# Editing a minibinder against a putative DnaT-like domain-containing protein

The target is a putative DnaT-like domain-containing protein from Burkholderiales.

Target sequence: MALIVETGTGLANAASYASVAAADAYHASRGNALWNTLATERKEQLLRAATDYMVVYAASWSGSRQYAEQALDWPRDGAEAFDFDVPQSTVPAQVVNACAVLALKAAAGPLLPDPAQAKKRQKVGPLEVEYQDYSTSTKRYASVDAMLLPFFGAGGGSIYMARLERS

Starting binder: GPSLEELISMFEELLEQYLKKNGNEEQYNRYSAILDVFTAADDDDDDDDEEELLKEILAQYINILYAIVQ

A model of the two together, with the target as the first chain:
Amino acid sequence: MALIVETGTGLANAASYASVAAADAYHASRGNALWNTLATERKEQLLRAATDYMVVYAASWSGSRQYAEQALDWPRDGAEAFDFDVPQSTVPAQVVNACAVLALKAAAGPLLPDPAQAKKRQKVGPLEVEYQDYSTSTKRYASVDAMLLPFFGAGGGSIYMARLERS
Amino acid sequence: GPSLEELISMFEELLEQYLKKNGNEEQYNRYSAILDVFTAADDDDDDDDEEELLKEILAQYINILYAIVQ
């Protein structure tokens, strides 16, 4: 089936923030040759996987989902980036690009590795960190977080960074 | 092209200008937290493509913040 892309209209069945064409353009502009070697159907699968991963940001975005029936977290009402309002009928280029970046990373392996070890330790050792359910077991990608942080509401990104910081 | 360290320094300078102009400590702290992502990634040397992406992102943010403080 063709990839259904959210472009800012609030589709109930969108499966991706980025089209194959948008991901092609993004990766071509950056010289990411691996992306160009992939078949279109594979690119679509990877873009779906990237968009599925991006649910980890659901509580972090500023503003609220624009329409009750929309499948994805964008478009949003009242979203901000830096000191600017984000228009209600758009998906920011940074969100589209983050989807493209994650899609290429997904070609190398699953974006969400198995959290089973974390849950097993949760049963044996009742630590405060284990109380932080999915956020402490979720793999994060610094470059993607950096791309998206301006679109987060107050404190959304810093909580993850403080808890995951090893320095 | 500038190094990641040079871009970090440029962003820090613009953050100082932002705080002086706007006085918005909450937003300054958010931008400072963004910068922490780049400084923490400085120890990650496993992928030249990742560092290049981080440089491009930070360069974009420098341009945005520069426009804001004008």

Every structure and binding outcome here is a computational prediction rather than a measurement.

## Candidate 1: Q27R

Predicted binding by the Q27R variant surpasses that of the starting design, so it becomes the template, the design that further edits build on. In binder helix 2, Q27 hydrogen-bonds to the backbone of target F82. Arginine instead forms salt bridges with target E80 and D83 and rests against D83. Matching this acidic loop with a positive charge likely outweighs the loss of a hydrogen bond between binder R30 and the target F152 backbone.

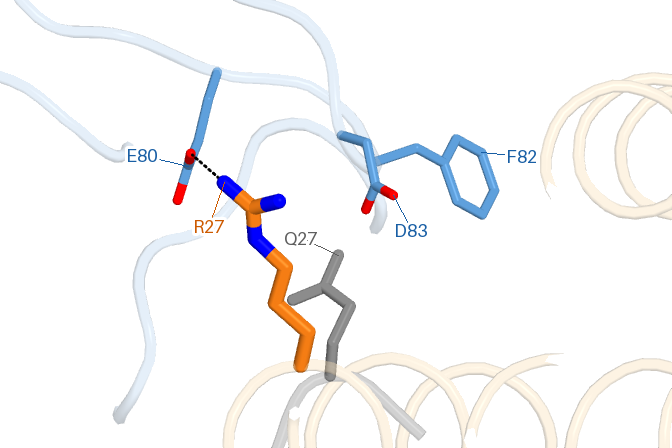
Q27R, with the old side chain gray, the new one orange, and target E80, F82 and D83 blue. Throughout, dashed lines are the polar contacts of just the one model drawn; the discussion ignores those that don't recur across predictions.

## Candidate 2: Y61R

The Y61R variant is predicted to bind far worse than the template. In binder helix 3, Y61 lies against target F82, A146 and P150 and hydrogen-bonds to the backbone of A146 and M147. The arginine variant has no reliable binding arrangement, perhaps because this largely nonpolar patch accommodates a charge poorly.

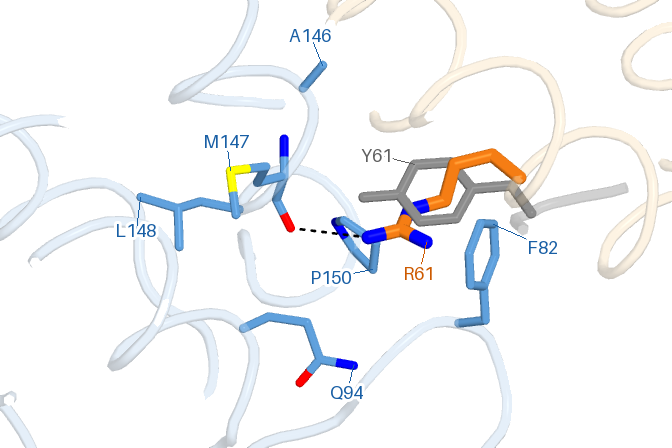
Y61R beside target F82, A146, M147 and P150.

## Candidate 3: I34N

Should I34N be adopted, the expected hold on the target will be much weaker. I34, in binder helix 2, sits against target F82, L149 and P150, whereas the variant cannot be placed with confidence. A polar amide is presumably a poor partner for these hydrophobic side chains.

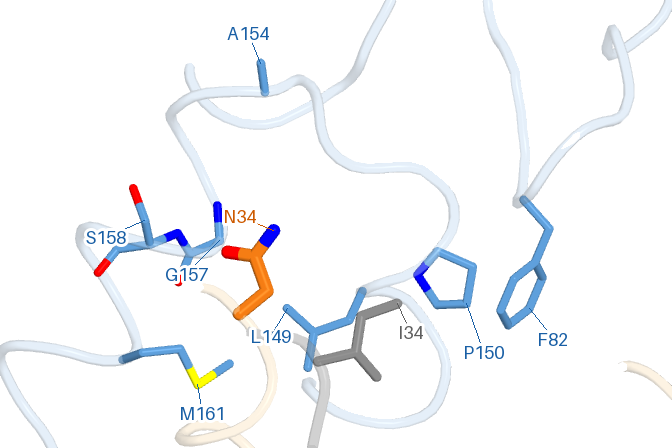
I34N overlaid on the template's pose, near target F82, L149 and P150.

## Candidate 4: A33V+A40V+I68L

Modelled binding by A33V+A40V+I68L falls far behind the template's. In binder helix 2, neither alanine has a stable target contact; V33 only grazes target G157, and V40 finds no partner. In helix 3, L68 keeps isoleucine's contacts with target D83 and F84 and adds F82. These contacts don't explain the drop, and no single edit can be blamed.

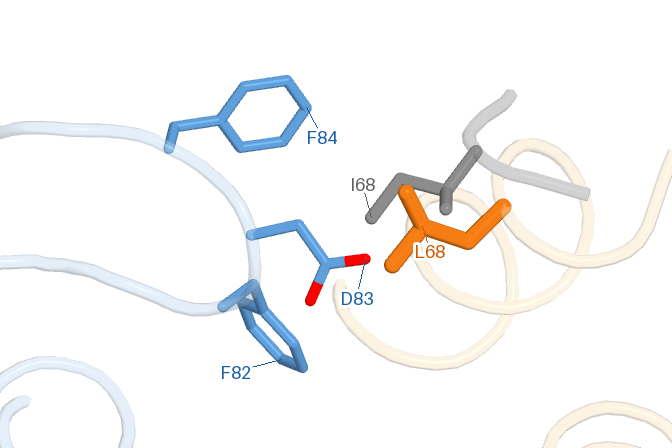
I68L beside target F82, D83 and F84.

## Candidate 5: Y18R

The Y18R variant binds much worse in the prediction. Y18, in binder helix 1, leans on target D83 and hydrogen-bonds to it. Arginine makes no lasting target contact, despite having the opposite charge to aspartate. The placement of tyrosine's ring and hydroxyl seems to matter more here than charge.

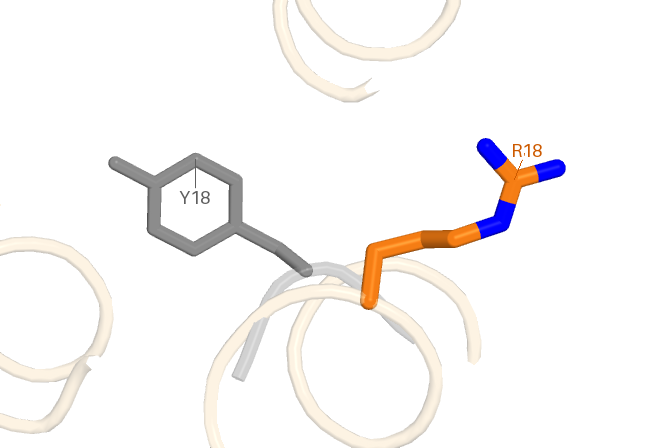
Y18R, with the earlier binder overlaid on the new pose.

## Candidate 6: L54M

With L54M adopted, the target is expected to be held more tightly, and this candidate becomes the template. L54, in binder helix 3, touches only target S143, while methionine also reaches A142 and A146. Its longer, flexible side chain probably fits better over these small residues on the target helix. Binder A40 also picks up a contact with target Y160.

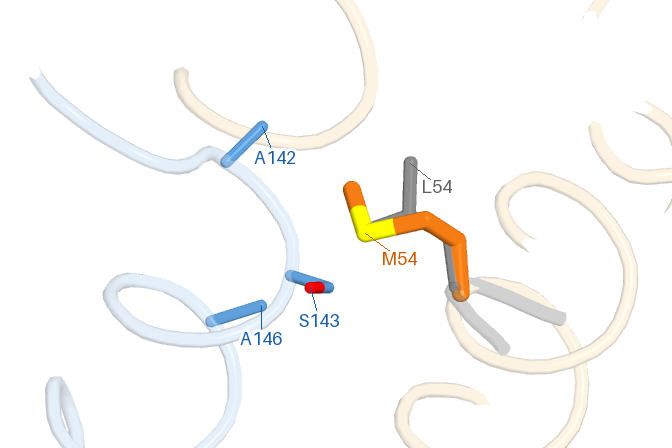
L54M beside target A142, S143 and A146.

## Candidate 7: E26R

Computed binding by E26R trails the template's. E26, in binder helix 2, only brushes target A154, and arginine has no steady partner. Farther along that helix, V37 loses target A142 and A40 loses target Y160. The effect may be indirect, since the local contacts explain little.

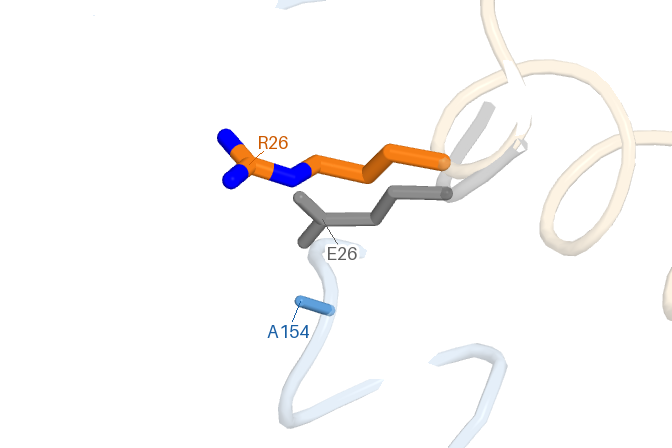
E26R near target A154.

## Candidate 8: E56Q

The E56Q variant is predicted to bind worse. In binder helix 3, E56 forms a salt bridge with target R30, which glutamine reduces to a hydrogen bond. Binder A40 also loses target Y160. Because the two side chains are similar in size, the missing charge is the likely cause.

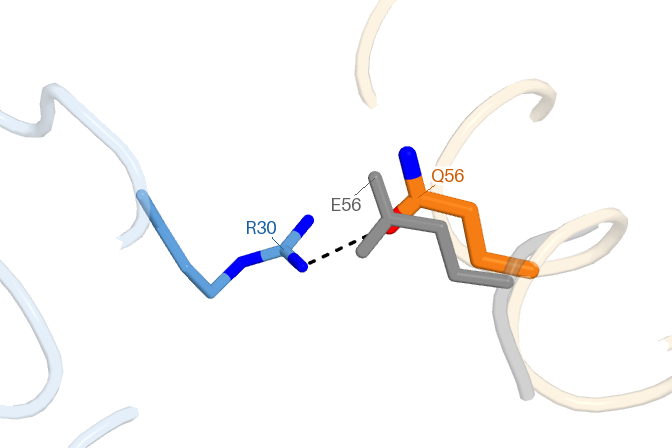
E56Q beside target R30.

## Candidate 9: R27Y

Should R27Y be adopted, the predicted grip on the target will be far weaker. Tyrosine still rests on target D83 and hydrogen-bonds to E80, but both salt bridges disappear. Like the original glutamine, it is neutral, which suggests that this binder position benefits from positive charge.

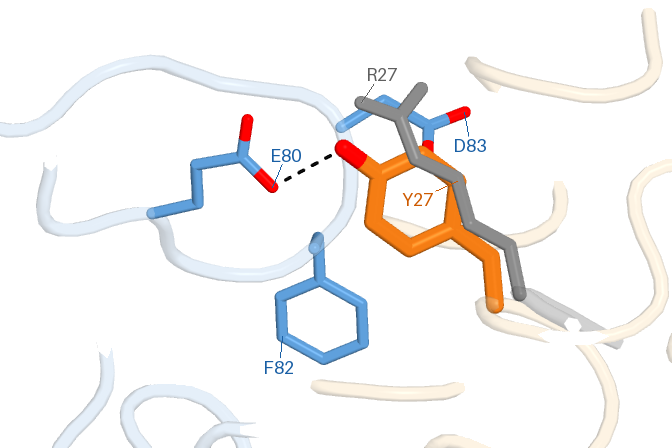
R27Y beside target E80, F82 and D83.

## Candidate 10: D36E

Predicted binding by D36E resembles that of the template, which stays unchanged. D36, in binder helix 2, skims target Y160, and the longer glutamate skims both Y160 and M161. Such marginal contacts apparently contribute little.

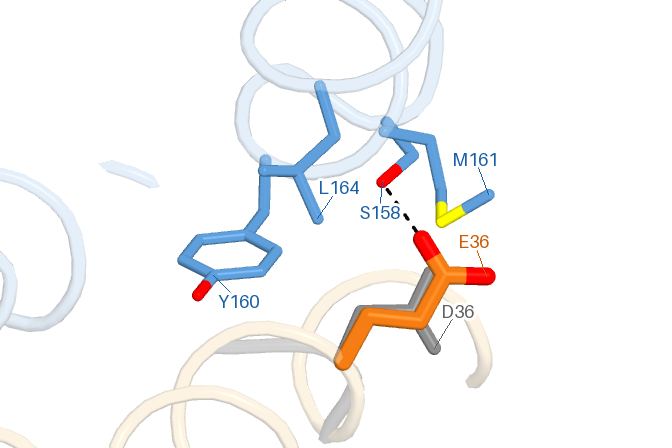
D36E near target S158, Y160, M161 and L164.

## Candidate 11: R30V+D36M+Q60L

The R30V+D36M+Q60L variant is computed to bind far worse. In the template, R30 of binder helix 2 forms a salt bridge with target E80, while binder D36 and Q60 lightly touch target Y160 and Q94, respectively. The variant yields no dependable complex. Removing the salt bridge is a plausible cause, but the three effects cannot be separated.

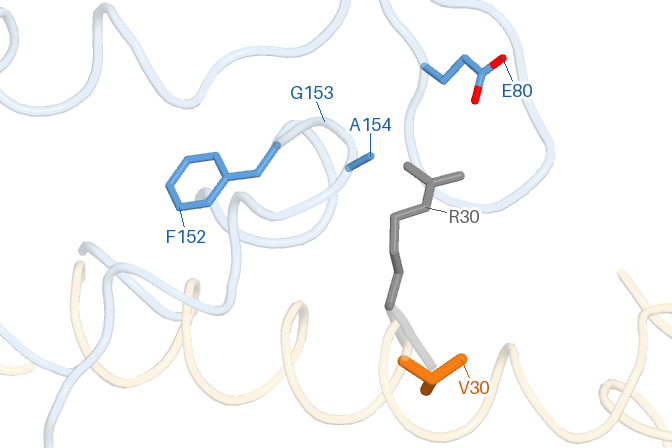
R30V overlaid on the template's pose, near target E80, F152, G153 and A154.

## Candidate 12: Y61W

With Y61W in place, the target is expected to be held much more weakly. Tryptophan still meets target F82 and P150, but rests on M147 instead of A146. It keeps the hydrogen bond to the A146 backbone and loses the one to M147. The larger ring may fit awkwardly against this target helix.

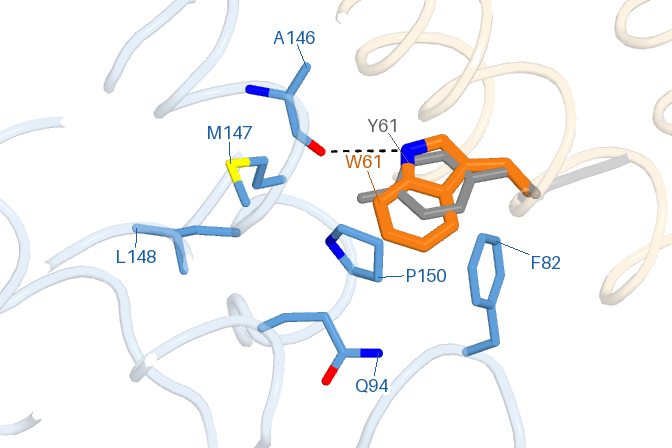
Y61W beside target F82, A146, M147 and P150.

## Candidate 13: Y18L+R27P+I68F

Modelled binding by Y18L+R27P+I68F trails the template's by a wide margin, with no trustworthy placement on the target. All three original binder residues touch target D83. The edits remove Y18's hydroxyl and R27's charge, put proline in a helix, and add bulk where I68 meets target F84. Any of these could contribute.

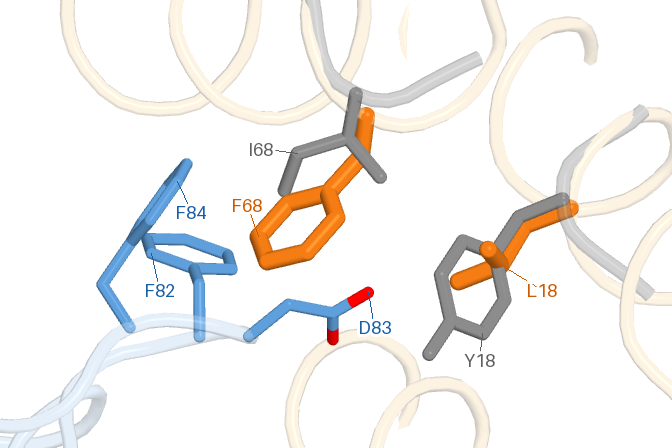
I68F and Y18L overlaid on the template's pose, near target F82, D83 and F84.

## Candidate 14: D36N

The D36N variant is predicted to bind about as well as the template, which keeps D36. Asparagine gives up the faint contact with target Y160, and binder A40 loses its contact with that residue too. Neither those contacts nor the charge at binder position 36 appears important.

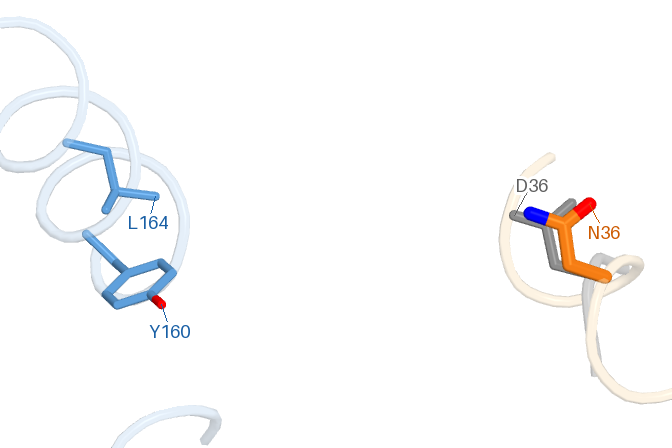
D36N near target Y160 and L164.

## Candidate 15: D42N+Y61N+I64K

Should D42N+Y61N+I64K be adopted, the predicted hold will be tighter, so all three edits enter the template. Binder position 42, in a loop, has no stable target contact before or after. N61 keeps only target F82, giving up tyrosine's other packing and its backbone hydrogen bonds. Nearby in helix 3, K64 retains isoleucine's contact with target F82 and adds F84, and binder F11 now reaches F82 as well.

A small, neutral residue at 61 may let the binder settle around these aromatic rings, with lysine's long carbon chain lying against them. No edit is tested alone, however, so the credit belongs to the combination.

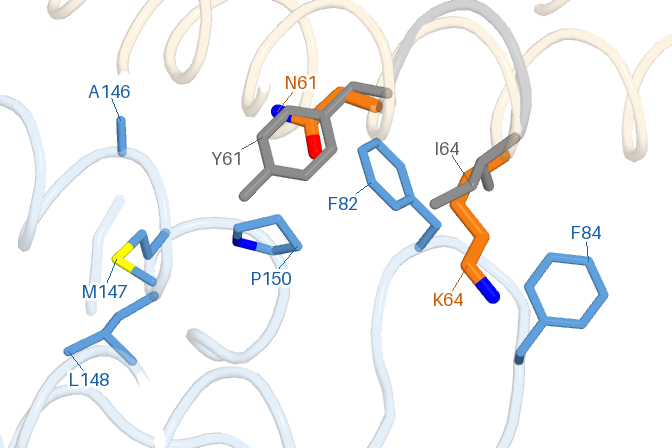
Y61N and I64K near target F82, F84, A146, M147 and P150.

## Candidate 16: Y18L

Computed binding by Y18L falls far short of the new template's. Leucine loses both the packing and the hydrogen bond with target D83, and the binder shifts. Binder R30 picks up target F82 and D83, but binder F11 loses F82 and binder R27 loses its bridge to target E80. Together with Y18R, this suggests that tyrosine helps position the binder on the acidic loop.

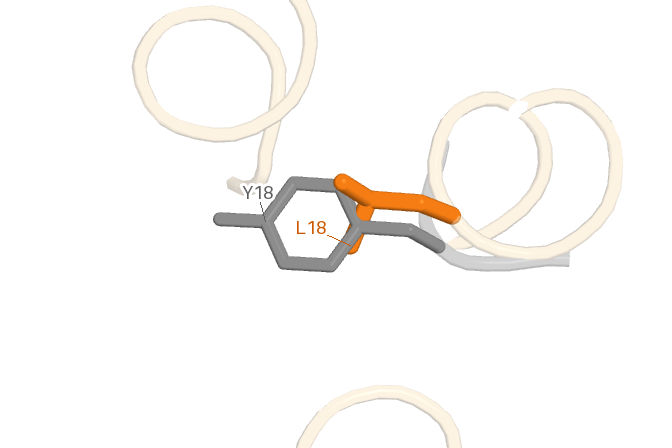
Y18L, with the earlier binder overlaid on the new pose.

## Candidate 17: I57V

The I57V variant is expected to bind far worse. I57, in binder helix 3, covers target S143, A146 and M147; valine, one carbon smaller, no longer reaches S143. Binder M54 also loses target A146, and binder F11 loses target F82. Despite new contacts elsewhere, the smaller side chain probably leaves this patch underfilled.

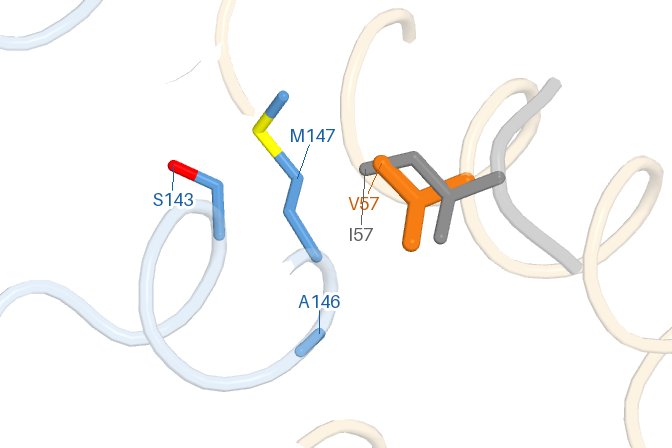
I57V beside target S143, A146 and M147.

## What the predictions favor for this target

The best design is candidate 15, which carries Q27R+D42N+L54M+Y61N+I64K. It is predicted to bind far better than the starting design, and its interface is modelled with confidence.

Final binder: GPSLEELISMFEELLEQYLKKNGNEERYNRYSAILDVFTAANDDDDDDDEEELMKEILAQNINKLYAIVQ

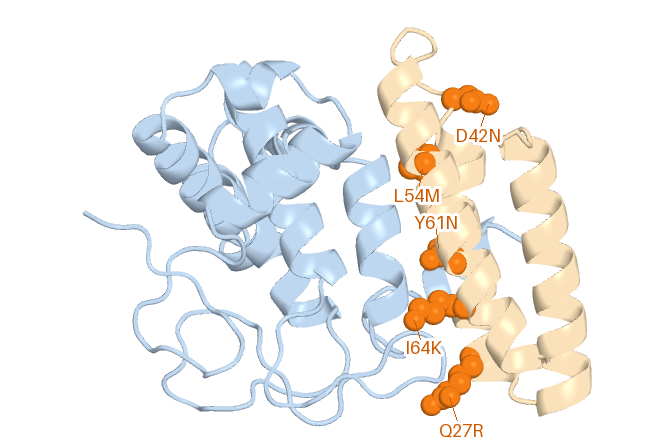
The final complex, with the target pale blue, the binder pale orange, and side chains that differ from the start as orange spheres.

At the target's E80 to F84 loop, the predictions favor a mix of charge, hydrogen bonding and packing. Binder R27 bridges both acidic residues, binder R30 pairs with target E80, and binder Y18 and Y31 hydrogen-bond to target D83. Binder F11, N61, K64 and I68 gather around target F82 and F84, with the small N61 and long K64 supported only as part of a joint change.

Along the target helix from A142 to P150, they favor hydrophobic side chains with enough reach: binder I34, V37, F38, M54 and I57. Acidic binder E50 and E56 complete the interface by pairing with target K105 and R30, respectively.

They argue against replacing binder Y18, neutralizing R27 or E56, making I34 polar, shortening I57, or placing arginine at 26 or either arginine or tryptophan at 61. Conservative edits at binder position 36 make little predicted difference.